The target is a putative pterin-4-alpha-carbinolamine dehydratase from the Terrabacteria group, possibly a single domain of the full protein. The site is a mostly helical surface that mixes charged and nonpolar side chains, and the binder is a nanobody.

Target sequence: MSDLSREQCVKPQKGMPPLSGNEVDNLLPLAEGWLVIDSEEVPKLQKTFRFKRYKDALDFVVAVGWAADEQDHHPKITIEYGKVTVEWWTHVINGLHRNDFIMAAKTDEIYRSREDTKPRIS

Starting nanobody: DVQLVESGGGLVQPGGSLRLSCAASESISGSVPMAWYRQGPGEQRELVAVIGEKGSTYYADSVKGRFTISRDNAKNMVYLLMSNLRPEDTAVYYCNRLFGSPWGQGTQVTVSS

A model of the two together, with the target as the first chain:
């Protein structure tokens, strides 16, 4: 089974077609909880992450930003009290690329690494 | 539930060097930036250095030029090489994923003549 979070983004070629519906359907199970949305006629991966404190949301945004800069592939991030919404897509092809699923997986790992809420024993 | 164990601290004279190690109980995910923090007596924990998956780094101004963060993904290790140590570097040093939890025990660094 592929672990997308361990992959590295590659520079997409301008003009190549975005992933097909079948290709997206094959990848989407590896990005649990991410949805494909159509925004301004561009398909994007979107997920909302919940936080109790605004500071924790800010920390998450910074960590995702670090990963994005290092991979040279950047998301739209919307921060609000209690939640952060992250959207990945590949601008030069106006759609989805394997990079977007790679970054979605890395985003999930970053969120998971911050999780203090474990099942309570008592 | 990755456990992170810090080691390599100790007593050192001003101007000395130490190499801190951070061992992860499982493979360190490349997707998450790793960091060293420190907490001096009566102080808040502060960020010291960050290293990204591909080796990008950040250093706090107070340690820039003296400290070097590195990682060895094959060994699940993160390191902090501290050179030209000063008394103000005295602290418990912690390794973690950038803004991650939980925290380990840390390793004490004491710089004193």
């Amino acid at each position: 089974m592929s672990d997308l979070s361990r992959e590295q983004c590659v520079k997409p070629q301008k003009g190549m077609p975005p992933l097909s519906g079948n290709e997206v359907d094959n990848l989407l199970p590896l990005a649990e909880g991410w949805l494909v949305i159509d925004s301004e006629e561009v398909p994007k991966l979107q997920k909302t992450f919940r936080f109790k404190r605004y500071k924790d949301a800010l920390d998450f945004v910074v960590a995702v930003g670090w990963a994005a800069d290092e991979q040279d592939h950047h998301p739209k991030i919307t921060i609000e009290y209690g939640k952060v919404t992250v959207e990945w897509w590949t601008h030069v092809i106006n759609g989805l690329h394997r990079n977007d699923f790679i970054m979605a997986a890395k985003t999930d790992e970053i969120y998971r690494s911050r999780e203090d809420t474990k099942p309570r024993i008592s | 539930d990755v456990q992170l164990v810090e080691s390599g601290g100790g007593l050192v004279q001003p101007g000395g060097s130490l190499r801190l190690s951070c061992a992860a109980s499982e493979s360190i995910s490349g997707s998450v930036p790793m960091a060293w923090y420190r907490q001096g007596p009566g102080e808040q924990r502060e960020l010291v250095a960050v290293i990204g998956e591909k080796g990008s780094t950040y250093y706090a101004d107070s340690v820039k030029g003296r400290f070097t963060i590195s990682r060895d993904n094959a060994k699940n290790m993160v390191y902090l090489l501290m050179s030209n140590l000063r008394p103000e570097d005295t602290a418990v040093y912690y390794c973690n994923r950038l803004f991650g939890s939980p925290w380990g025990q840390g390793t004490q660094v004491t710089v004193s003549s």

Numbering runs sequentially along each chain and follows no antibody scheme. All structures and binding changes are computed predictions, and none has been measured.

At the start, the nanobody's CDR1 rests against target Lys106 and Glu109. CDR2 hydrogen-bonds to target Glu70 and lies on Trp66, while CDR3 reaches Asp59, Val62, Trp66, Ser113 and Arg114. Each step applies its swaps to the running best and is compared with it.

Step 1 combines S56V, F99S and S101N, and is predicted to weaken binding greatly. In CDR2, binder Ser56 donates a hydrogen bond to target Glu70, which a valine side chain cannot do. In CDR3, serine replaces the Phe99 ring that covers target Asp59 and Val62, while Ser101 is only marginally in contact. The variant has no reliable pose, and the swaps cannot be judged separately.

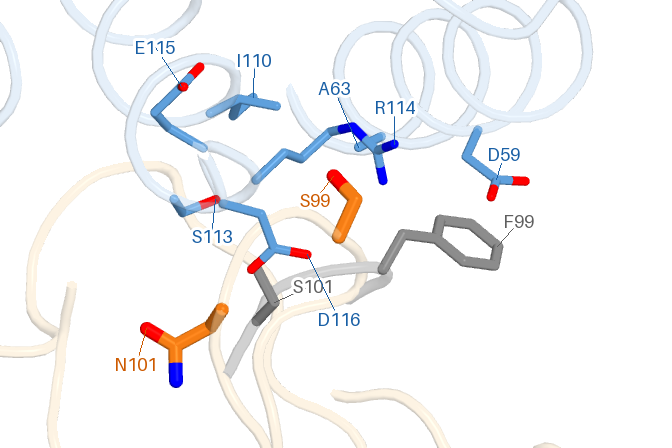
F99S and S101N laid onto the earlier pose near target Asp59, Ser113 and Arg114, with old side chains gray, new ones orange and target residues blue. The close-ups each come from a single predicted structure, whose polar contacts are dashed; the text follows the consensus of the predictions, so the two can differ.

Step 2 makes S27G and S31F in CDR1, and the modelled interaction gets stronger. Binder position 27 gives up a faint contact with target Arg6. Position 31 moves from target Lys106 to Arg6, whose long, flat-ended side chain is a plausible partner for an aromatic ring. Either swap may contribute, and both are carried forward.

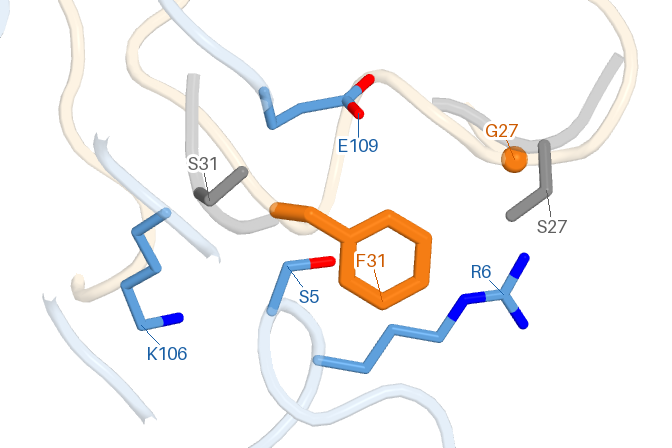
S31F and S27G with target Ser5, Arg6, Lys106 and Glu109.

Step 3, with F31Q, L98Y and G100N, is expected to reduce affinity sharply. It removes the ring beside target Arg6, puts a larger, more polar group where binder Leu98 meets target Ala63 and Trp66, and adds a side chain at Gly100, near target Ser113. Crowding in CDR3 is possible, but no dependable pose remains to show it.

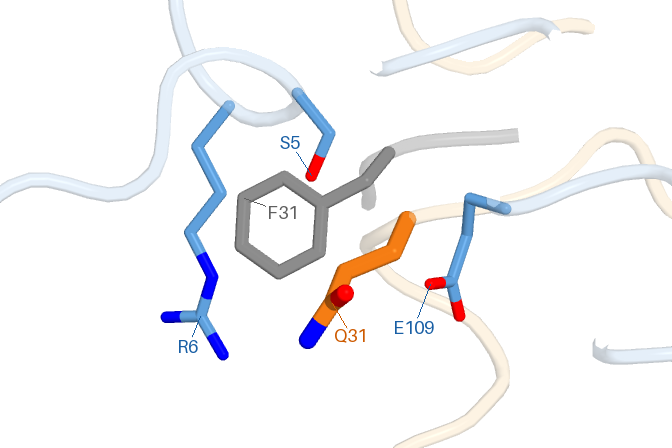
F31Q with target Ser5, Arg6 and Glu109.

In step 4, E53I, Y58F and F99V are predicted to be strongly deleterious. Isoleucine cannot reproduce binder Glu53's hydrogen bonds to target Gln8 and Gln71 or its salt bridge to Lys106. Position 58 keeps the ring that lay on target Trp66, but position 99 loses its own. The complex becomes too uncertain to assign blame.

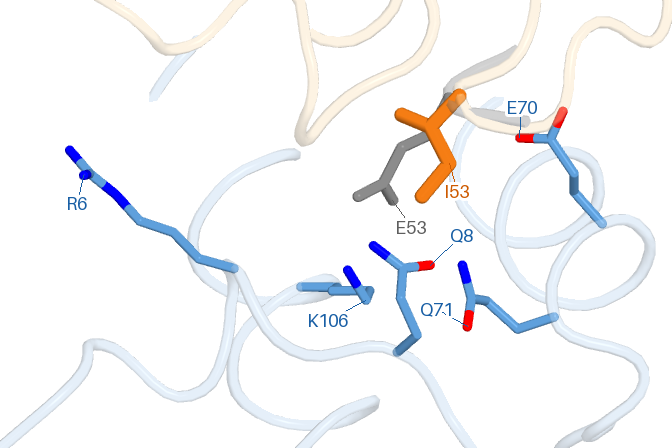
E53I laid onto the earlier pose, with target Gln8, Glu70, Gln71 and Lys106.

Step 5 introduces V32A, F99I and S101F, and the modelled interaction gets much weaker. Alanine offers less surface than binder Val32 against target Glu109, and isoleucine lacks the broad face of Phe99. Binder Ser101, whose backbone now bonds to that of target Ser113, becomes far bulkier. No convincing pose emerges.

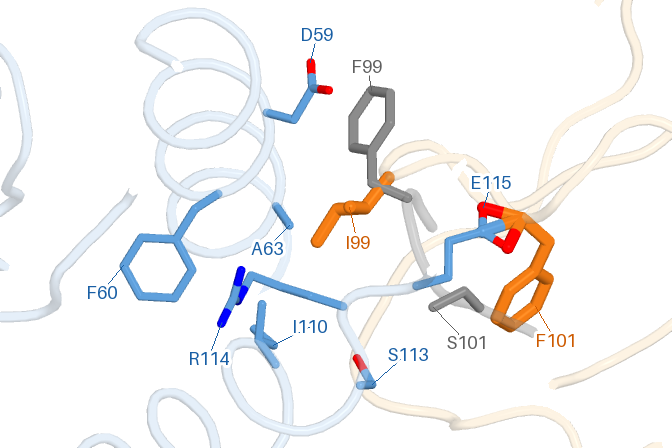
F99I and S101F with target Asp59, Ala63, Ser113 and Arg114.

Step 6 pairs F31L with L98F and is predicted to weaken binding. Binder position 31 leaves target Arg6 for Glu109. Phe98 keeps leucine's contacts with target Ala63 and Trp66 and adds Val62, so touching more of the target does not guarantee a better design.

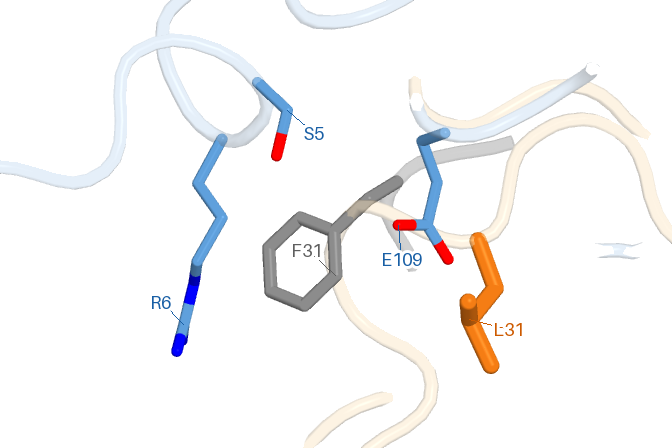
F31L with target Ser5, Arg6 and Glu109.

In step 7, P33M, K54I and Y58K are expected to enhance affinity. In CDR1, Met33 keeps proline's contact with target Trp66 and extends to Ala67, a nonpolar patch suited to its flexible chain. In CDR2, Ile54 preserves the packing on target Gln8 and Glu70 and the backbone bond to Glu70, while Lys58 lies against Trp66 as tyrosine did.

Elsewhere, binder Val32 gains target Lys106, binder Phe31 leaves target Arg6, and binder Glu53 comes close to the like charge of target Glu70. No single swap can be credited, and all three join the running best.

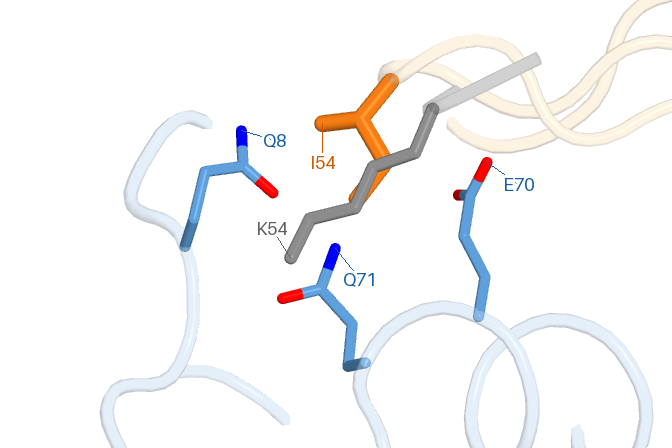
K54I with target Gln8, Glu70 and Gln71.

Step 8 tries V32A, L98F and F99L, with a large predicted loss of binding. Binder Val32 now nestles among target Lys106, Glu109 and Ile110, a space alanine would fill less well. Exchanging the neighboring leucine and phenylalanine preserves CDR3's composition but reshapes it over target Asp59, Val62 and Ala63. The variant cannot be placed with confidence.

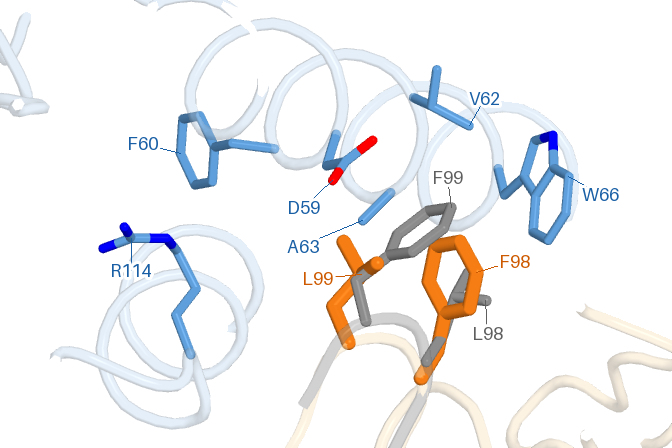
F99L and L98F with target Asp59, Val62, Ala63 and Trp66.

Step 9, comprising G30D, F31L and I54L, is predicted to be neutral. Binder Asp30 forms a salt bridge with target Arg6, Leu31 grazes target Glu109 as phenylalanine did, and Leu54 retains isoleucine's contacts. Meanwhile, binder Arg97 approaches the like charge of target Lys118, and Phe99 loses its backbone bond to target Arg114. Gains and losses may cancel, and the running best is unchanged.

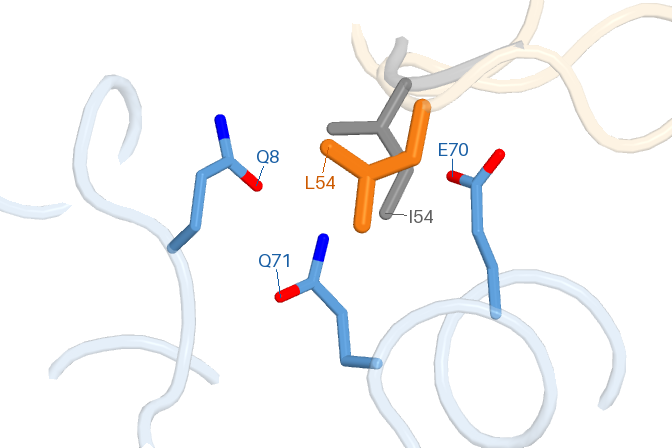
I54L with target Gln8, Glu70 and Gln71.

Step 10 makes R97N alone, and the modelled interaction gets far weaker. Binder Arg97 in CDR3 lies against target Ser113, and with the shorter, uncharged asparagine there is no credible pose. That contact seems too modest to explain the loss, so arginine's charge or its support of the loop may also matter.

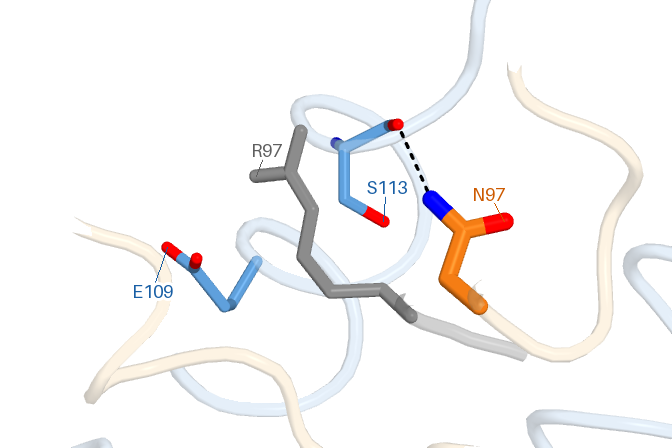
R97N with target Glu109 and Ser113.

Step 11 joins F31Q and G55K to R97N and is again expected to reduce affinity severely. Binder Phe31 only brushes target Glu109, whereas Gly55 bonds to target Glu70 through its backbone, in a shape lysine might disturb. The pose is unresolved, but R97N alone does as much, so little is learned about the other swaps.

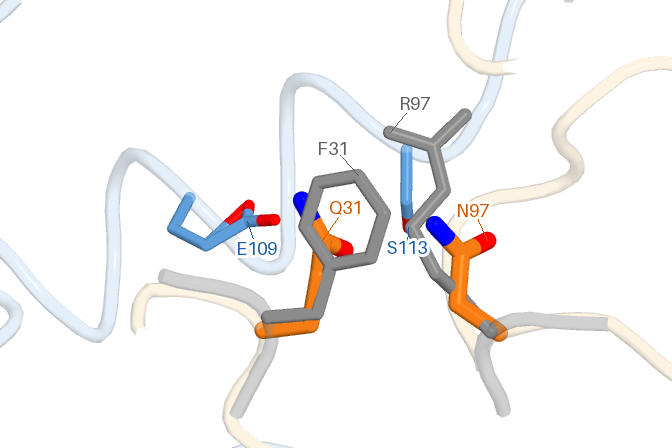
R97N and F31Q laid onto the earlier pose, with target Glu109 and Ser113.

In step 12, G30I leaves predicted binding about the same. Binder Gly30 skims target Ser5, Arg6 and Glu109, and isoleucine finds no lasting partner. Binder Phe31 regains target Arg6, while Val32 loses Lys106 and Ile110. This edge of CDR1 appears tolerant, and the swap is not kept.

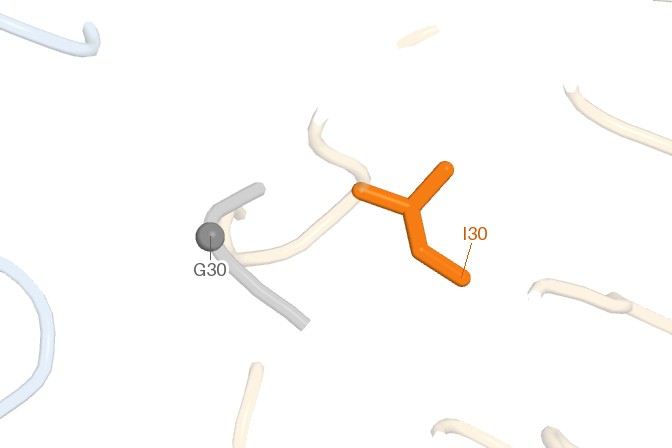
G30I with the old binder laid onto the new pose and no target residue close enough to draw.

Step 13 tests E53L, which is predicted to be deleterious. Binder Leu53 keeps the backbone bond to target Glu70, touches Arg6 and removes the clash of negative charges. However, it forfeits the hydrogen bond to target Gln8 and the salt bridge to Lys106, and binder Val32 slips from target Ile110. The lost polar bonds apparently outweigh the relief.

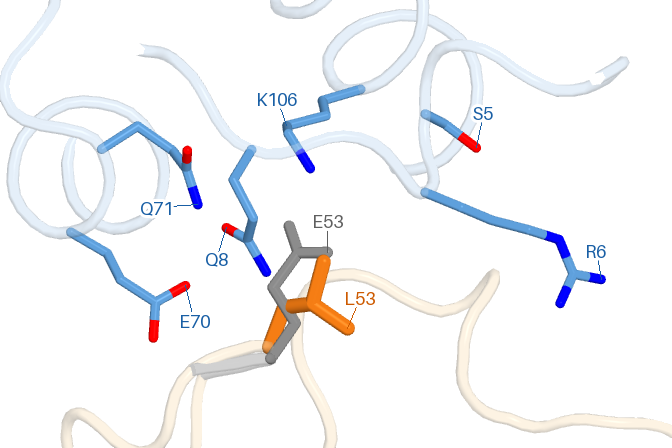
E53L with target Arg6, Gln8, Glu70 and Lys106.

Step 14 tests E53Q, which is predicted to strengthen binding. Binder Gln53 also keeps the backbone bond to target Glu70 and sheds the negative charge. Its amide, though, hydrogen-bonds to target Lys106 and the backbone of Ser5, in place of the salt bridge and the Gln8 bond. Glutamate, leucine and glutamine together suggest that this spot needs polarity without negative charge. The variant becomes the running best.

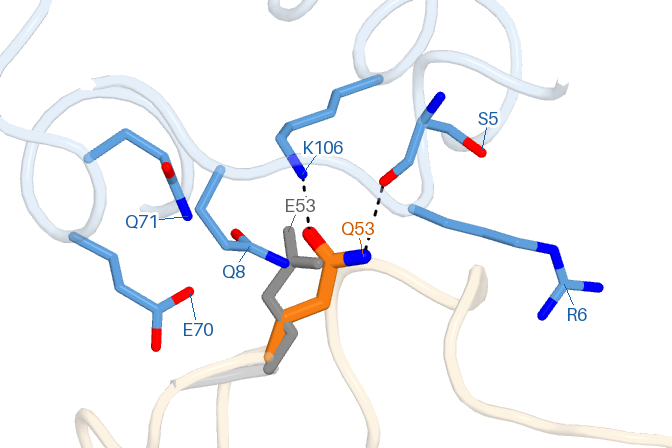
E53Q with target Ser5, Gln8, Glu70 and Lys106.

With G30V, I54M and F99M in step 15, the modelled interaction gets weaker. Binder Val30 touches target Arg6, and Met54 preserves isoleucine's contacts. Met99 keeps target Asp59 but trades Ala63 for Phe60 and Arg114, while binder Leu98 gains a backbone bond to target Ser113. A flexible chain may fit less well than the ring, though these contacts do not settle the cause.

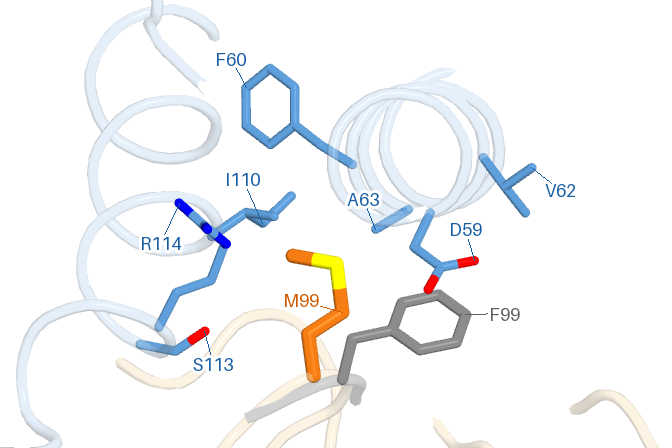
F99M with target Asp59, Phe60, Ala63 and Arg114.

Step 16 combines S56G and F99P and is predicted to weaken binding drastically. Glycine removes the binder hydroxyl that bonds to target Glu70. Proline removes the ring over target Asp59 and Ala63 and constrains the CDR3 backbone. Either could explain why no trustworthy pose is found.

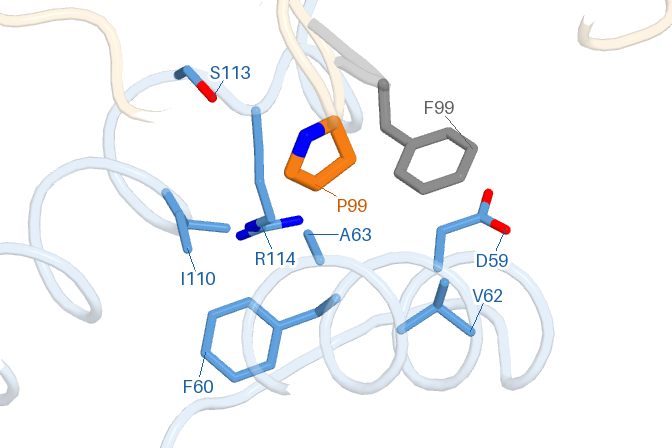
F99P with target Asp59, Ala63 and Arg114.

In step 17, V32F and S56H are expected to reduce affinity greatly. Binder Phe32 still touches target Glu109 but loses valine's backbone bond to it and its packing on Lys106 and Ile110, suggesting that the ring is too large. His56 keeps the backbone bond to target Glu70 but not the side-chain one. A salt bridge that binder Arg97 makes to target Glu109 in the running best also disappears.

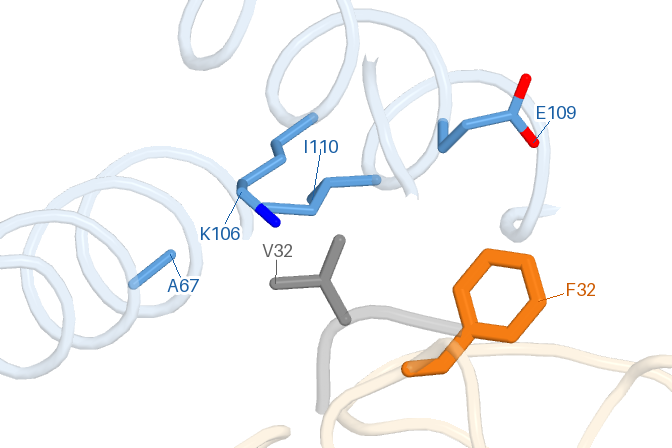
V32F with target Lys106, Glu109 and Ile110.

Step 18 makes G27S and S29A, with essentially no change in predicted affinity. Binder Ser27 just reaches target Arg6, while Ala29 loses serine's hydrogen bond to it. That peripheral bond seems to contribute little, and neither swap is kept.

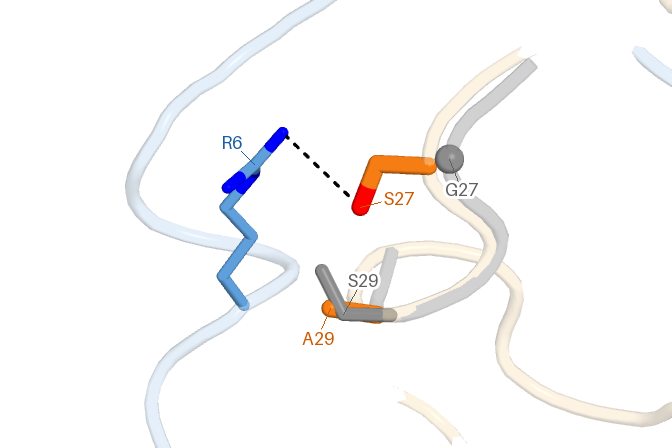
S29A and G27S with target Arg6.

Step 19 brings F31H, G52R and R97G, which are predicted to be highly deleterious. Binder Phe31 makes little contact, and arginine adds considerable bulk at Gly52, beside target Glu70. Glycine at 97 removes the salt bridge to target Glu109 and the packing on Ser113. The lack of a reliable pose is consistent with step 10, although any of the swaps could contribute.

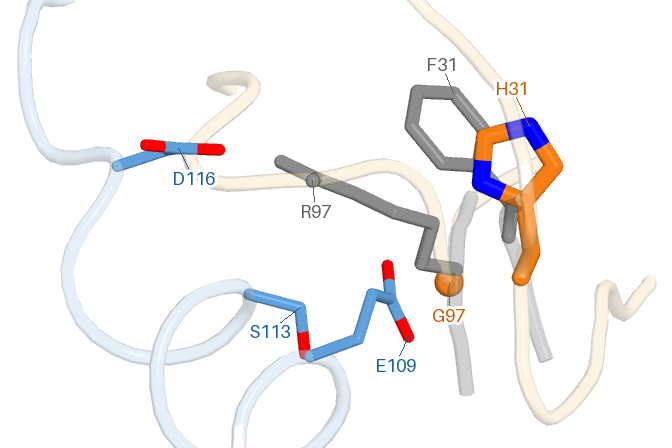
R97G and F31H laid onto the earlier pose, with target Glu109, Ser113 and Asp116.

The best design overall comes from step 14 and carries S27G, S31F, P33M, E53Q, K54I and Y58K. Its modelled interface is confident, and it is predicted to bind much more strongly than the start.

Final nanobody: DVQLVESGGGLVQPGGSLRLSCAASEGISGFVMMAWYRQGPGEQRELVAVIGQIGSTKYADSVKGRFTISRDNAKNMVYLLMSNLRPEDTAVYYCNRLFGSPWGQGTQVTVSS

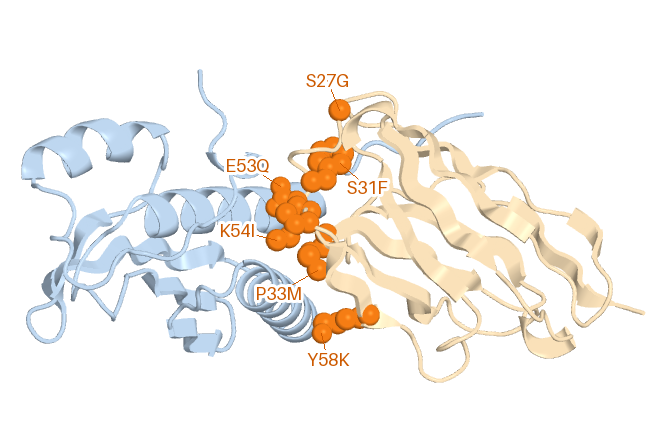
The final complex, with the target pale blue, the binder pale orange and side chains that differ from the start as orange spheres.

Against this target, the predictions favor a CDR2 whose backbone at positions 53 to 56 bonds to target Glu70, supported by a small hydroxyl at 56. Binder position 53 does best with a neutral amide that reaches target Lys106 and Ser5, and worse with an acid or a purely nonpolar group. Position 97 calls for arginine against target Glu109 and Ser113. These preferences at 53 and 97 are the best supported, because single swaps isolate them.

Combined swaps suggest keeping binder Val32 among target Lys106, Glu109 and Ile110, Leu98 on Ala63 and Trp66, and Phe99 over Asp59 and Ala63. Binder Met33, Val50 and Lys58 complete the cover of Trp66. Positions 27, 29 and 30 appear permissive, as does 54 toward leucine. The changes to avoid are shortening Arg97, resizing Val32, putting a ring at 98, and removing the ring at 99 or the hydroxyl at 56.